User: The target is an FHA domain-containing protein.

Target sequence: MDAYRDEAALLIAQTGPLNGQQWAIKATVVLGREETCDIVIQDRQVSRHHAQLAVTPNGIYLEDLGSKNGTHRNGQPIQDKVLLQDGDVIQIALAQKFVFLSSDATLPLSAGMSHVIGQPAPATNSSQPDSSPVASAIHATSRRLRLEKRSHRVWVGIPQDGPPNLSVTEIELLPPLSISQYLLLELLYDNAGEVVSREAMVTKIWGQEQSYEISEQALDALVRRLRERLAGLDPHFDYIKTVRGHGLRLENPLVKAN

Starting minibinder: SAYELKMEFSKKLKAAKKQGGSKREAYRLENQQDNKFEEALEEVMEKLARLLKIGPRDEAMFEEIELAIQDAFEDELEEILDKIWNQ

The two are predicted to dock like this:
Amino acid sequence: MDAYRDEAALLIAQTGPLNGQQWAIKATVVLGREETCDIVIQDRQVSRHHAQLAVTPNGIYLEDLGSKNGTHRNGQPIQDKVLLQDGDVIQIALAQKFVFLSSDATLPLSAGMSHVIGQPAPATNSSQPDSSPVASAIHATSRRLRLEKRSHRVWVGIPQDGPPNLSVTEIELLPPLSISQYLLLELLYDNAGEVVSREAMVTKIWGQEQSYEISEQALDALVRRLRERLAGLDPHFDYIKTVRGHGLRLENPLVKAN
Amino acid sequence: SAYELKMEFSKKLKAAKKQGGSKREAYRLENQQDNKFEEALEEVMEKLARLLKIGPRDEAMFEEIELAIQDAFEDELEEILDKIWNQ
């Protein structure tokens, strides 16, 4: 689905001299102290040409260029190039950290499997939810947003006009959410109707060990991307409400199947 | 010595370019030589500080001198890289 690929991967600076700055990674970039680098970190601990982000068909690789003080991913020093994963925390020497947020789309494998499905949950994957008492169970499982947690698949139920019996069409969110987007949505989903604090969200995505080091800008970028993904599929409903000063709340109302 | 490190860098850089190496390999060689010089310079500066009986008040000035020498060396390596790799 070429139309769904509208955002590049982001690198978002955490604390340090570049705190709060962001870069869309569309081509290979060099990070270093030298002013000719694509991302310049003005700190003596950083080598002139310290590390590189290489954009390849397989994704974005991080490579340390033989720096004096090293490059770390999620607290681990890297020796060879590594493929970055969504949500990774990159550290350049002791001077600068970044959060990496991958693009929404990596491969079009789902394109041949994309089809408009007017069914609640795919019957082949969800073997027995339809065996519940018909009226009560069907109505109770017809939420506007549904997560299939084992597969990390996301479905939106959109009321459709039709013959005298109104129907609900469930449409899968494709391509799949990034890992960080899914973890955020899952946390909000599991707490639907309740306010989830920023600290809880950061802990869910990056773990408690790093939660206080993650900038508000990184979380805000992630929330924005998740909202855009949901709005792209269901532009008429605002799932994620900001509760100023407290956090976020997911709204997930029932949708009548009939 | 600084001269020997610069000549070694030039030789390795020319060999890497002849073999079709990438610019990132050139940067790796540059960092390698910068790191070697920094280690050697640090040892020399420590020995000089002891010989001259440099106290805590003068340590900041000694560090500035060390950084200036390191910067000059690094600038020379960048110039060599430009001449060989970007030409």

Reply: All structures and binding effects here are model predictions, so experiments might show something different.

User: The first candidate has p.Tyr27Arg and p.Asp71Glu. Binder Tyr27, in helix 2, rests against target Val30, His49 and Leu65, while Asp71, in helix 3, forms a salt bridge with target Arg44. What happens?

Reply: Predicted binding is far weaker, and the binder can no longer be placed reliably. A charged arginine probably suits that largely nonpolar patch poorly, though this pair cannot separate the two effects.

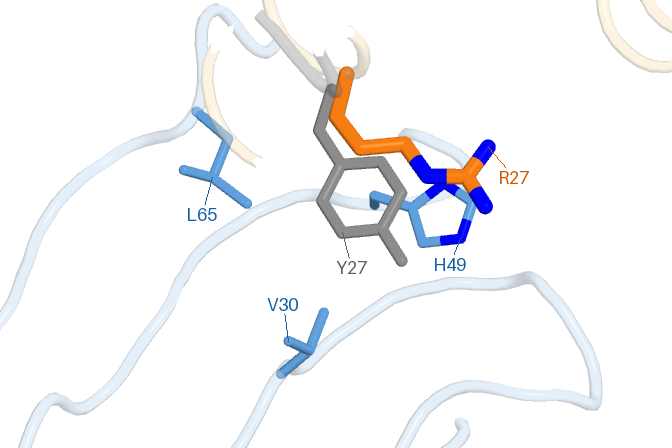
Binder change p.Tyr27Arg beside target Val30, His49 and Leu65, with the old side chain gray, the new one orange and target residues blue. In every panel, a dashed line is a polar contact in that particular model; the description keeps to bonds found in a majority of the models.

User: What about p.Arg28Gln? This helix 2 arginine pairs with target Glu63, hydrogen-bonds to the Asp64 backbone and lies against Leu65.

Reply: Predicted affinity holds steady. Glutamine keeps only the Leu65 contact, so the polar links seem dispensable. The starting design remains the parent sequence.

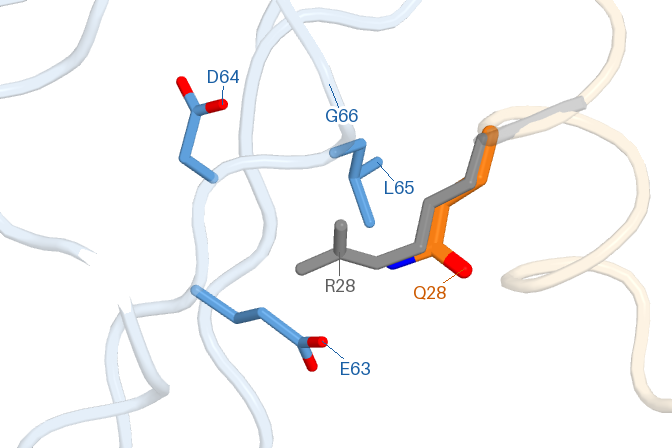
Change p.Arg28Gln near target Glu63, Asp64, Leu65 and Gly66.

User: And p.Lys12Gln with p.Lys53Gly? These lysines, in helix 1 and a loop, make no lasting target contact.

Reply: The modelled interaction is about the same. Both replacements stay off the interface. Target Arg48 trades binder Asp75 for Glu30 and Asp34, apparently an even exchange.

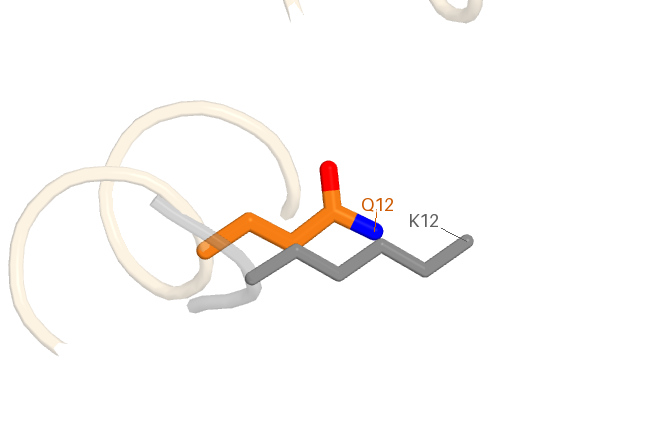
Change p.Lys12Gln, with no target residue close enough to draw.

User: Suppose p.Arg28Lys, at the arginine touching target Glu63, Asp64 and Leu65, comes with p.Glu43Val, at a helix 2 site without steady contacts?

Reply: The candidate comes out level in the prediction. Lysine retains the Glu63 salt bridge and Leu65 contact, plausibly covering most of arginine's role, and Val43 stays clear of the target. Neither change is kept.

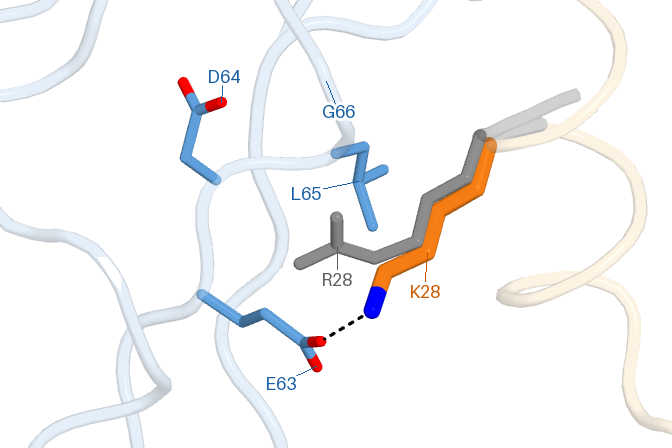
Change p.Arg28Lys near target Glu63, Asp64, Leu65 and Gly66.

User: How does p.Glu39Asp fare? Binder Glu39, in helix 2, has no regular partner on the target.

Reply: Predicted affinity rises, and this becomes the parent sequence. Asp39 forms a salt bridge with target Lys68, while binder Glu38 loses its own. The shorter side chain may position the charge better, although swapping one bridge for another does not fully explain the gain.

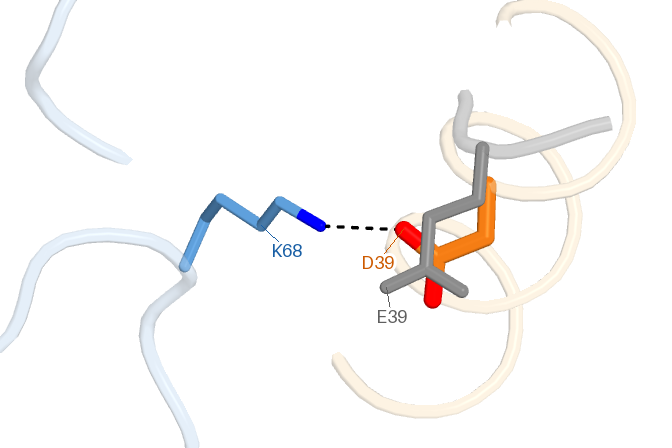
Change p.Glu39Asp beside target Lys68.

User: Now take p.Arg24Ser with p.Arg28Lys. Both helix 2 arginines pair with target Glu63 and touch Leu65; Arg24 also meets Gln52, and Arg28 the Asp64 backbone.

Reply: The modelled interface improves, and both changes enter the parent sequence. Ser24 only grazes the target, while Lys28 keeps the Glu63 bridge and Leu65 contact. Two bulky cations may have crowded one acid. Lys28 appeared in a neutral candidate earlier, which points toward Ser24, but neither change is isolated.

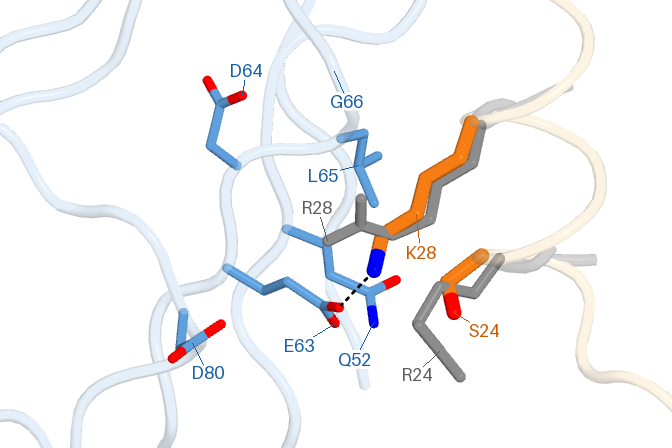
Changes p.Arg28Lys and p.Arg24Ser near target Gln52, Glu63, Asp64, Leu65, Gly66 and Asp80.

User: What do p.Tyr27Val and p.Asn35Asp do? Tyr27 covers target Val30, His49 and Leu65. Asn35, also in helix 2, hydrogen-bonds to the target's Gly66 backbone and touches Lys68.

Reply: The modelled interaction gets much weaker. Val27 misses Val30, and Asp35 hardly reaches Gly66 or Lys68. Binder Glu30 loses its hydrogen bond to target His49, and Lys68 switches from binder Asp39 to Glu38. Valine is probably too small, and aspartate lacks asparagine's hydrogen-bond donor; either could be responsible.

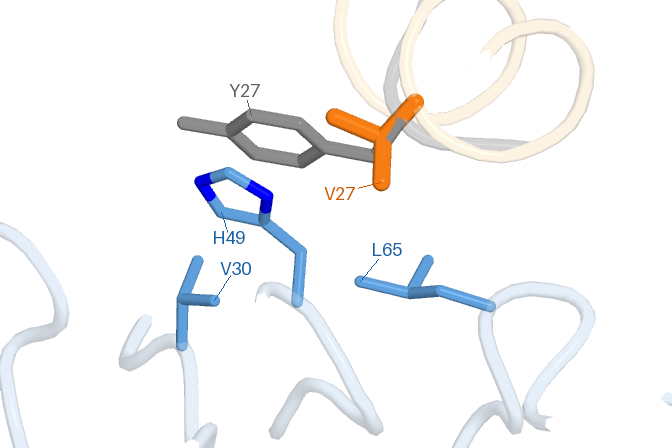
Change p.Tyr27Val beside target Val30, His49 and Leu65.

User: And p.Asn35Val alone, at that same contact with target Gly66 and Lys68?

Reply: Predicted affinity falls. Valine still touches Lys68, but its side chain cannot hydrogen-bond to Gly66. Binder Asp39 loses Lys68, Glu78 loses target His49, and target Arg48 shifts from binder Asp75 to Glu30 and Asp34. The asparagine amide likely helps seat the helix against this loop.

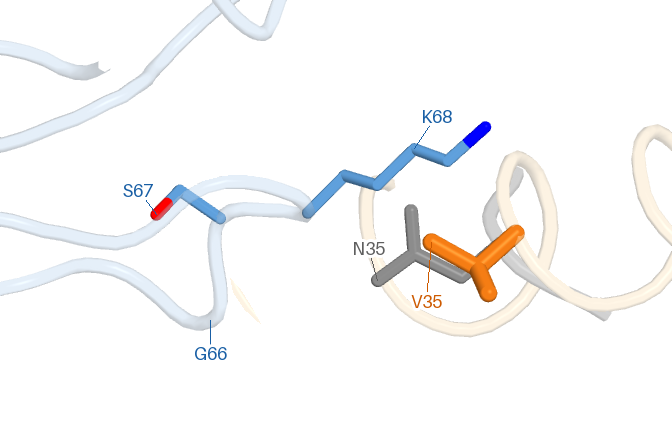
Change p.Asn35Val near target Gly66, Ser67 and Lys68.

User: What about p.Leu67Pro? Binder Leu67, in helix 3, just brushes target Arg44.

Reply: It comes out far behind in the prediction. Proline brushes Arg44 too, so contacts do not explain the drop. With no backbone NH, it probably distorts the helix carrying the acids that face the target's arginines.

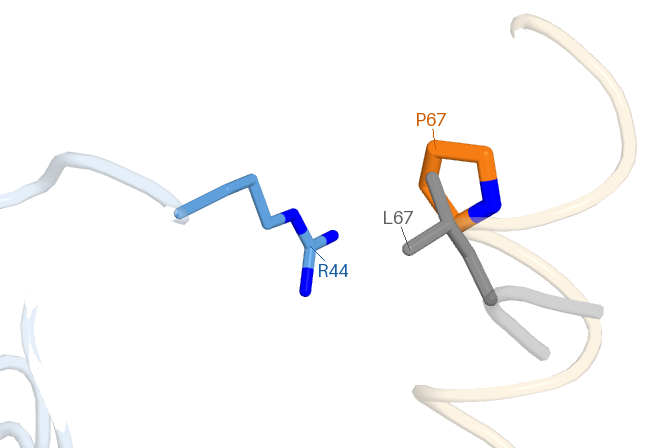
Change p.Leu67Pro beside target Arg44.

User: Do p.Ser1Gly and p.Lys83Ala matter? The sites, at the binder's N-terminus and late in helix 3, have no stable target contacts.

Reply: Predicted binding is essentially unchanged, probably because the new residues do not engage the target either.

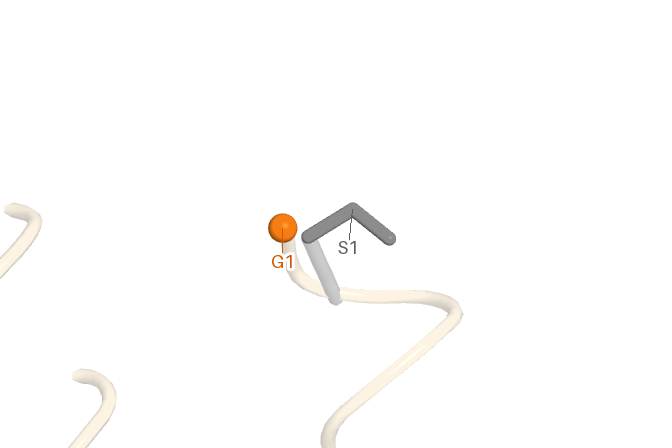
Change p.Ser1Gly, with no target residue near enough to show.

User: Consider p.Glu30Gln with p.Asp71Glu. Binder Glu30, in helix 2, hydrogen-bonds to target His49, and Asp71 pairs with target Arg44.

Reply: The modelled interface neither improves nor deteriorates. Gln30 only skims His49, while Glu71 preserves the Arg44 bridge. Either acid seems to serve at 71, which makes Arg27 the likelier cause of the first candidate's drop.

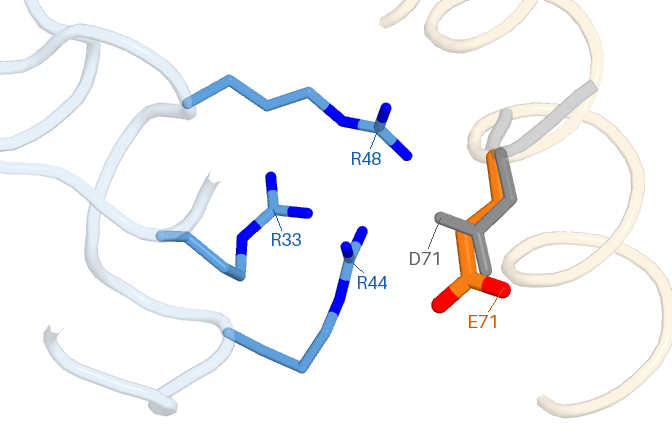
Change p.Asp71Glu near target Arg33, Arg44 and Arg48.

User: What if p.Asp39Glu restores the original residue where binder Asp39 bridges to target Lys68?

Reply: Predicted affinity stays about level. Glu39 lets go, and binder Glu38 takes over the bridge. The neighboring acids seem able to substitute for each other, so aspartate's earlier advantage may depend on context. The parent sequence keeps Asp39.

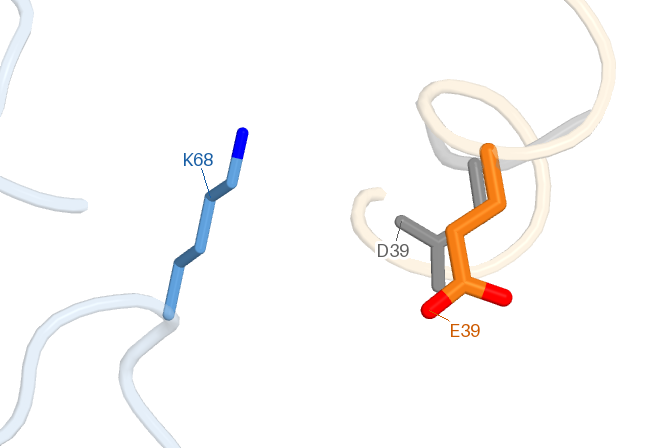
Change p.Asp39Glu beside target Lys68.

User: How about p.Ser24Ala and p.Glu30His? Ser24 lightly touches target Gln52, Glu63 and Leu65, and Glu30 hydrogen-bonds to target His49.

Reply: There is no real shift in predicted binding. Ala24 grazes Gln52 and Leu65, His30 grazes His49, and binder Asp71 adds bridges to target Arg33 and Arg48. Neither the serine hydroxyl nor the Glu30 hydrogen bond appears essential.

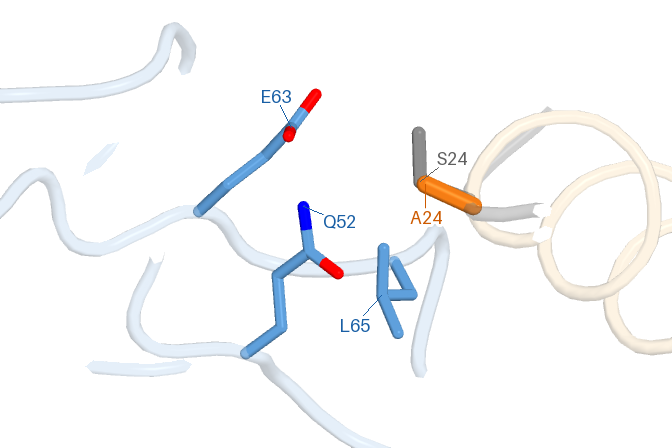
Change p.Ser24Ala near target Gln52, Glu63 and Leu65.

User: And p.Glu30Gln with p.Leu67Tyr, at the hydrogen bond to target His49 and the glancing contact with target Arg44?

Reply: The modelled interaction gets stronger, making this the parent sequence. Tyr67 lies against Arg44, Gln30 has little contact with His49, and binder Asp71 gains a bridge to target Arg48. Aromatic rings pair well with arginine, and Gln30 was in a neutral candidate before, so tyrosine is the likelier contributor, though it is not tested alone.

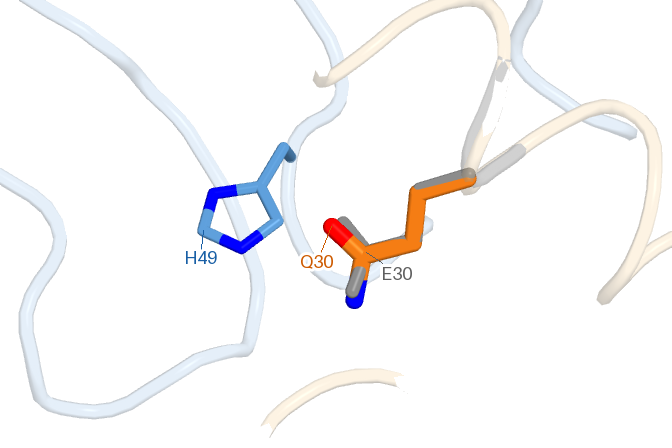
Change p.Glu30Gln beside target His49.

User: What follows from p.Lys12Gln and p.Gln32Ala, in helices 1 and 2, where neither old residue steadily touches the target?

Reply: The candidate ties with the parent sequence in the prediction. The replacements also make no lasting contact, which probably explains it.

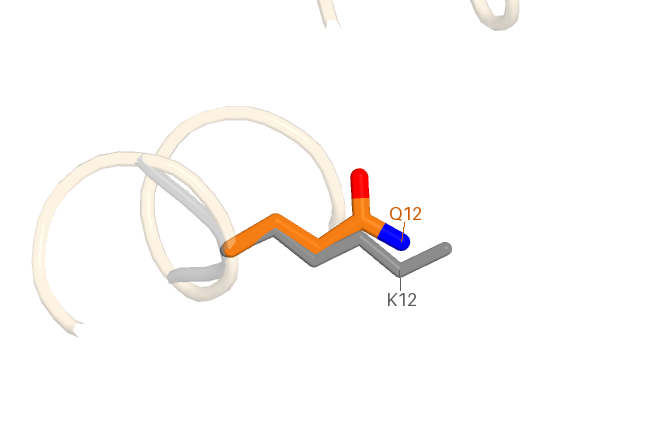
Change p.Lys12Gln, with no target residue within drawing range.

User: And p.Glu38Gln with p.Glu59Met? Binder Glu38 leans on target Lys68, while Glu59, in helix 3, is off the interface.

Reply: Predicted affinity is much the same. Gln38 still leans on Lys68, and Met59 finds no partner. The charge at 38 is probably unnecessary with binder Asp39 available. Neither change is kept.

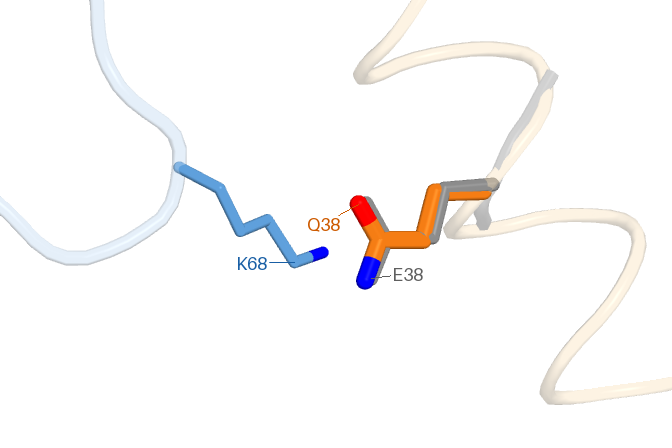
Change p.Glu38Gln beside target Lys68.

User: Which design is best overall, and what does this target want?

Reply: The best carries p.Arg24Ser, p.Arg28Lys, p.Glu30Gln, p.Glu39Asp and p.Leu67Tyr. Its predicted binding is far stronger than the starting design's, and its interface is modelled with confidence.

Final sequence: SAYELKMEFSKKLKAAKKQGGSKSEAYKLQNQQDNKFEDALEEVMEKLARLLKIGPRDEAMFEEIEYAIQDAFEDELEEILDKIWNQ

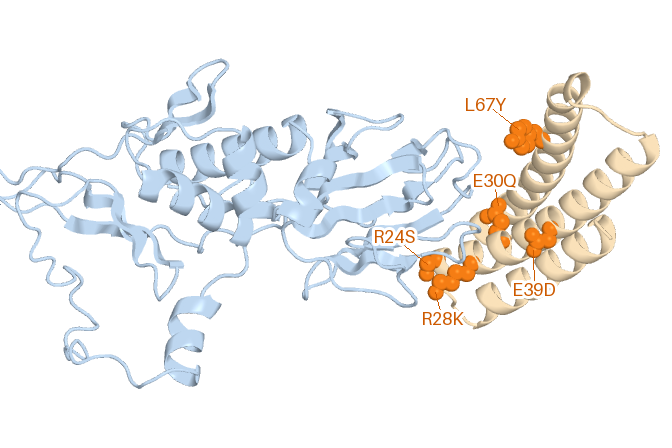
The final complex, with the target pale blue, the binder pale orange and side chains that differ from the start as orange spheres.

On binder helix 2, the predictions favor a large aromatic at 27, covering target Val30, His49 and Leu65, and asparagine at 35, bonding to the Gly66 backbone. Binder Asn31, never varied, bonds to the backbone of His49 and Leu65. They also favor a small residue at 24 alongside lysine at 28, facing target Glu63, and an acid at 38 or 39 for target Lys68. Position 30 is tolerant.

On helix 3, the favored design sets Tyr67 against target Arg44, with acids at 71, 74 and 75 meeting the basic patch of Arg33, Arg44 and Arg48. Binder Glu78 hydrogen-bonds to target His49, though it sits near the like charge of target Glu34.

The predictions argue against proline at 67, against losing the amide at 35 and, with less certainty because those changes came in pairs, against arginine or valine at 27.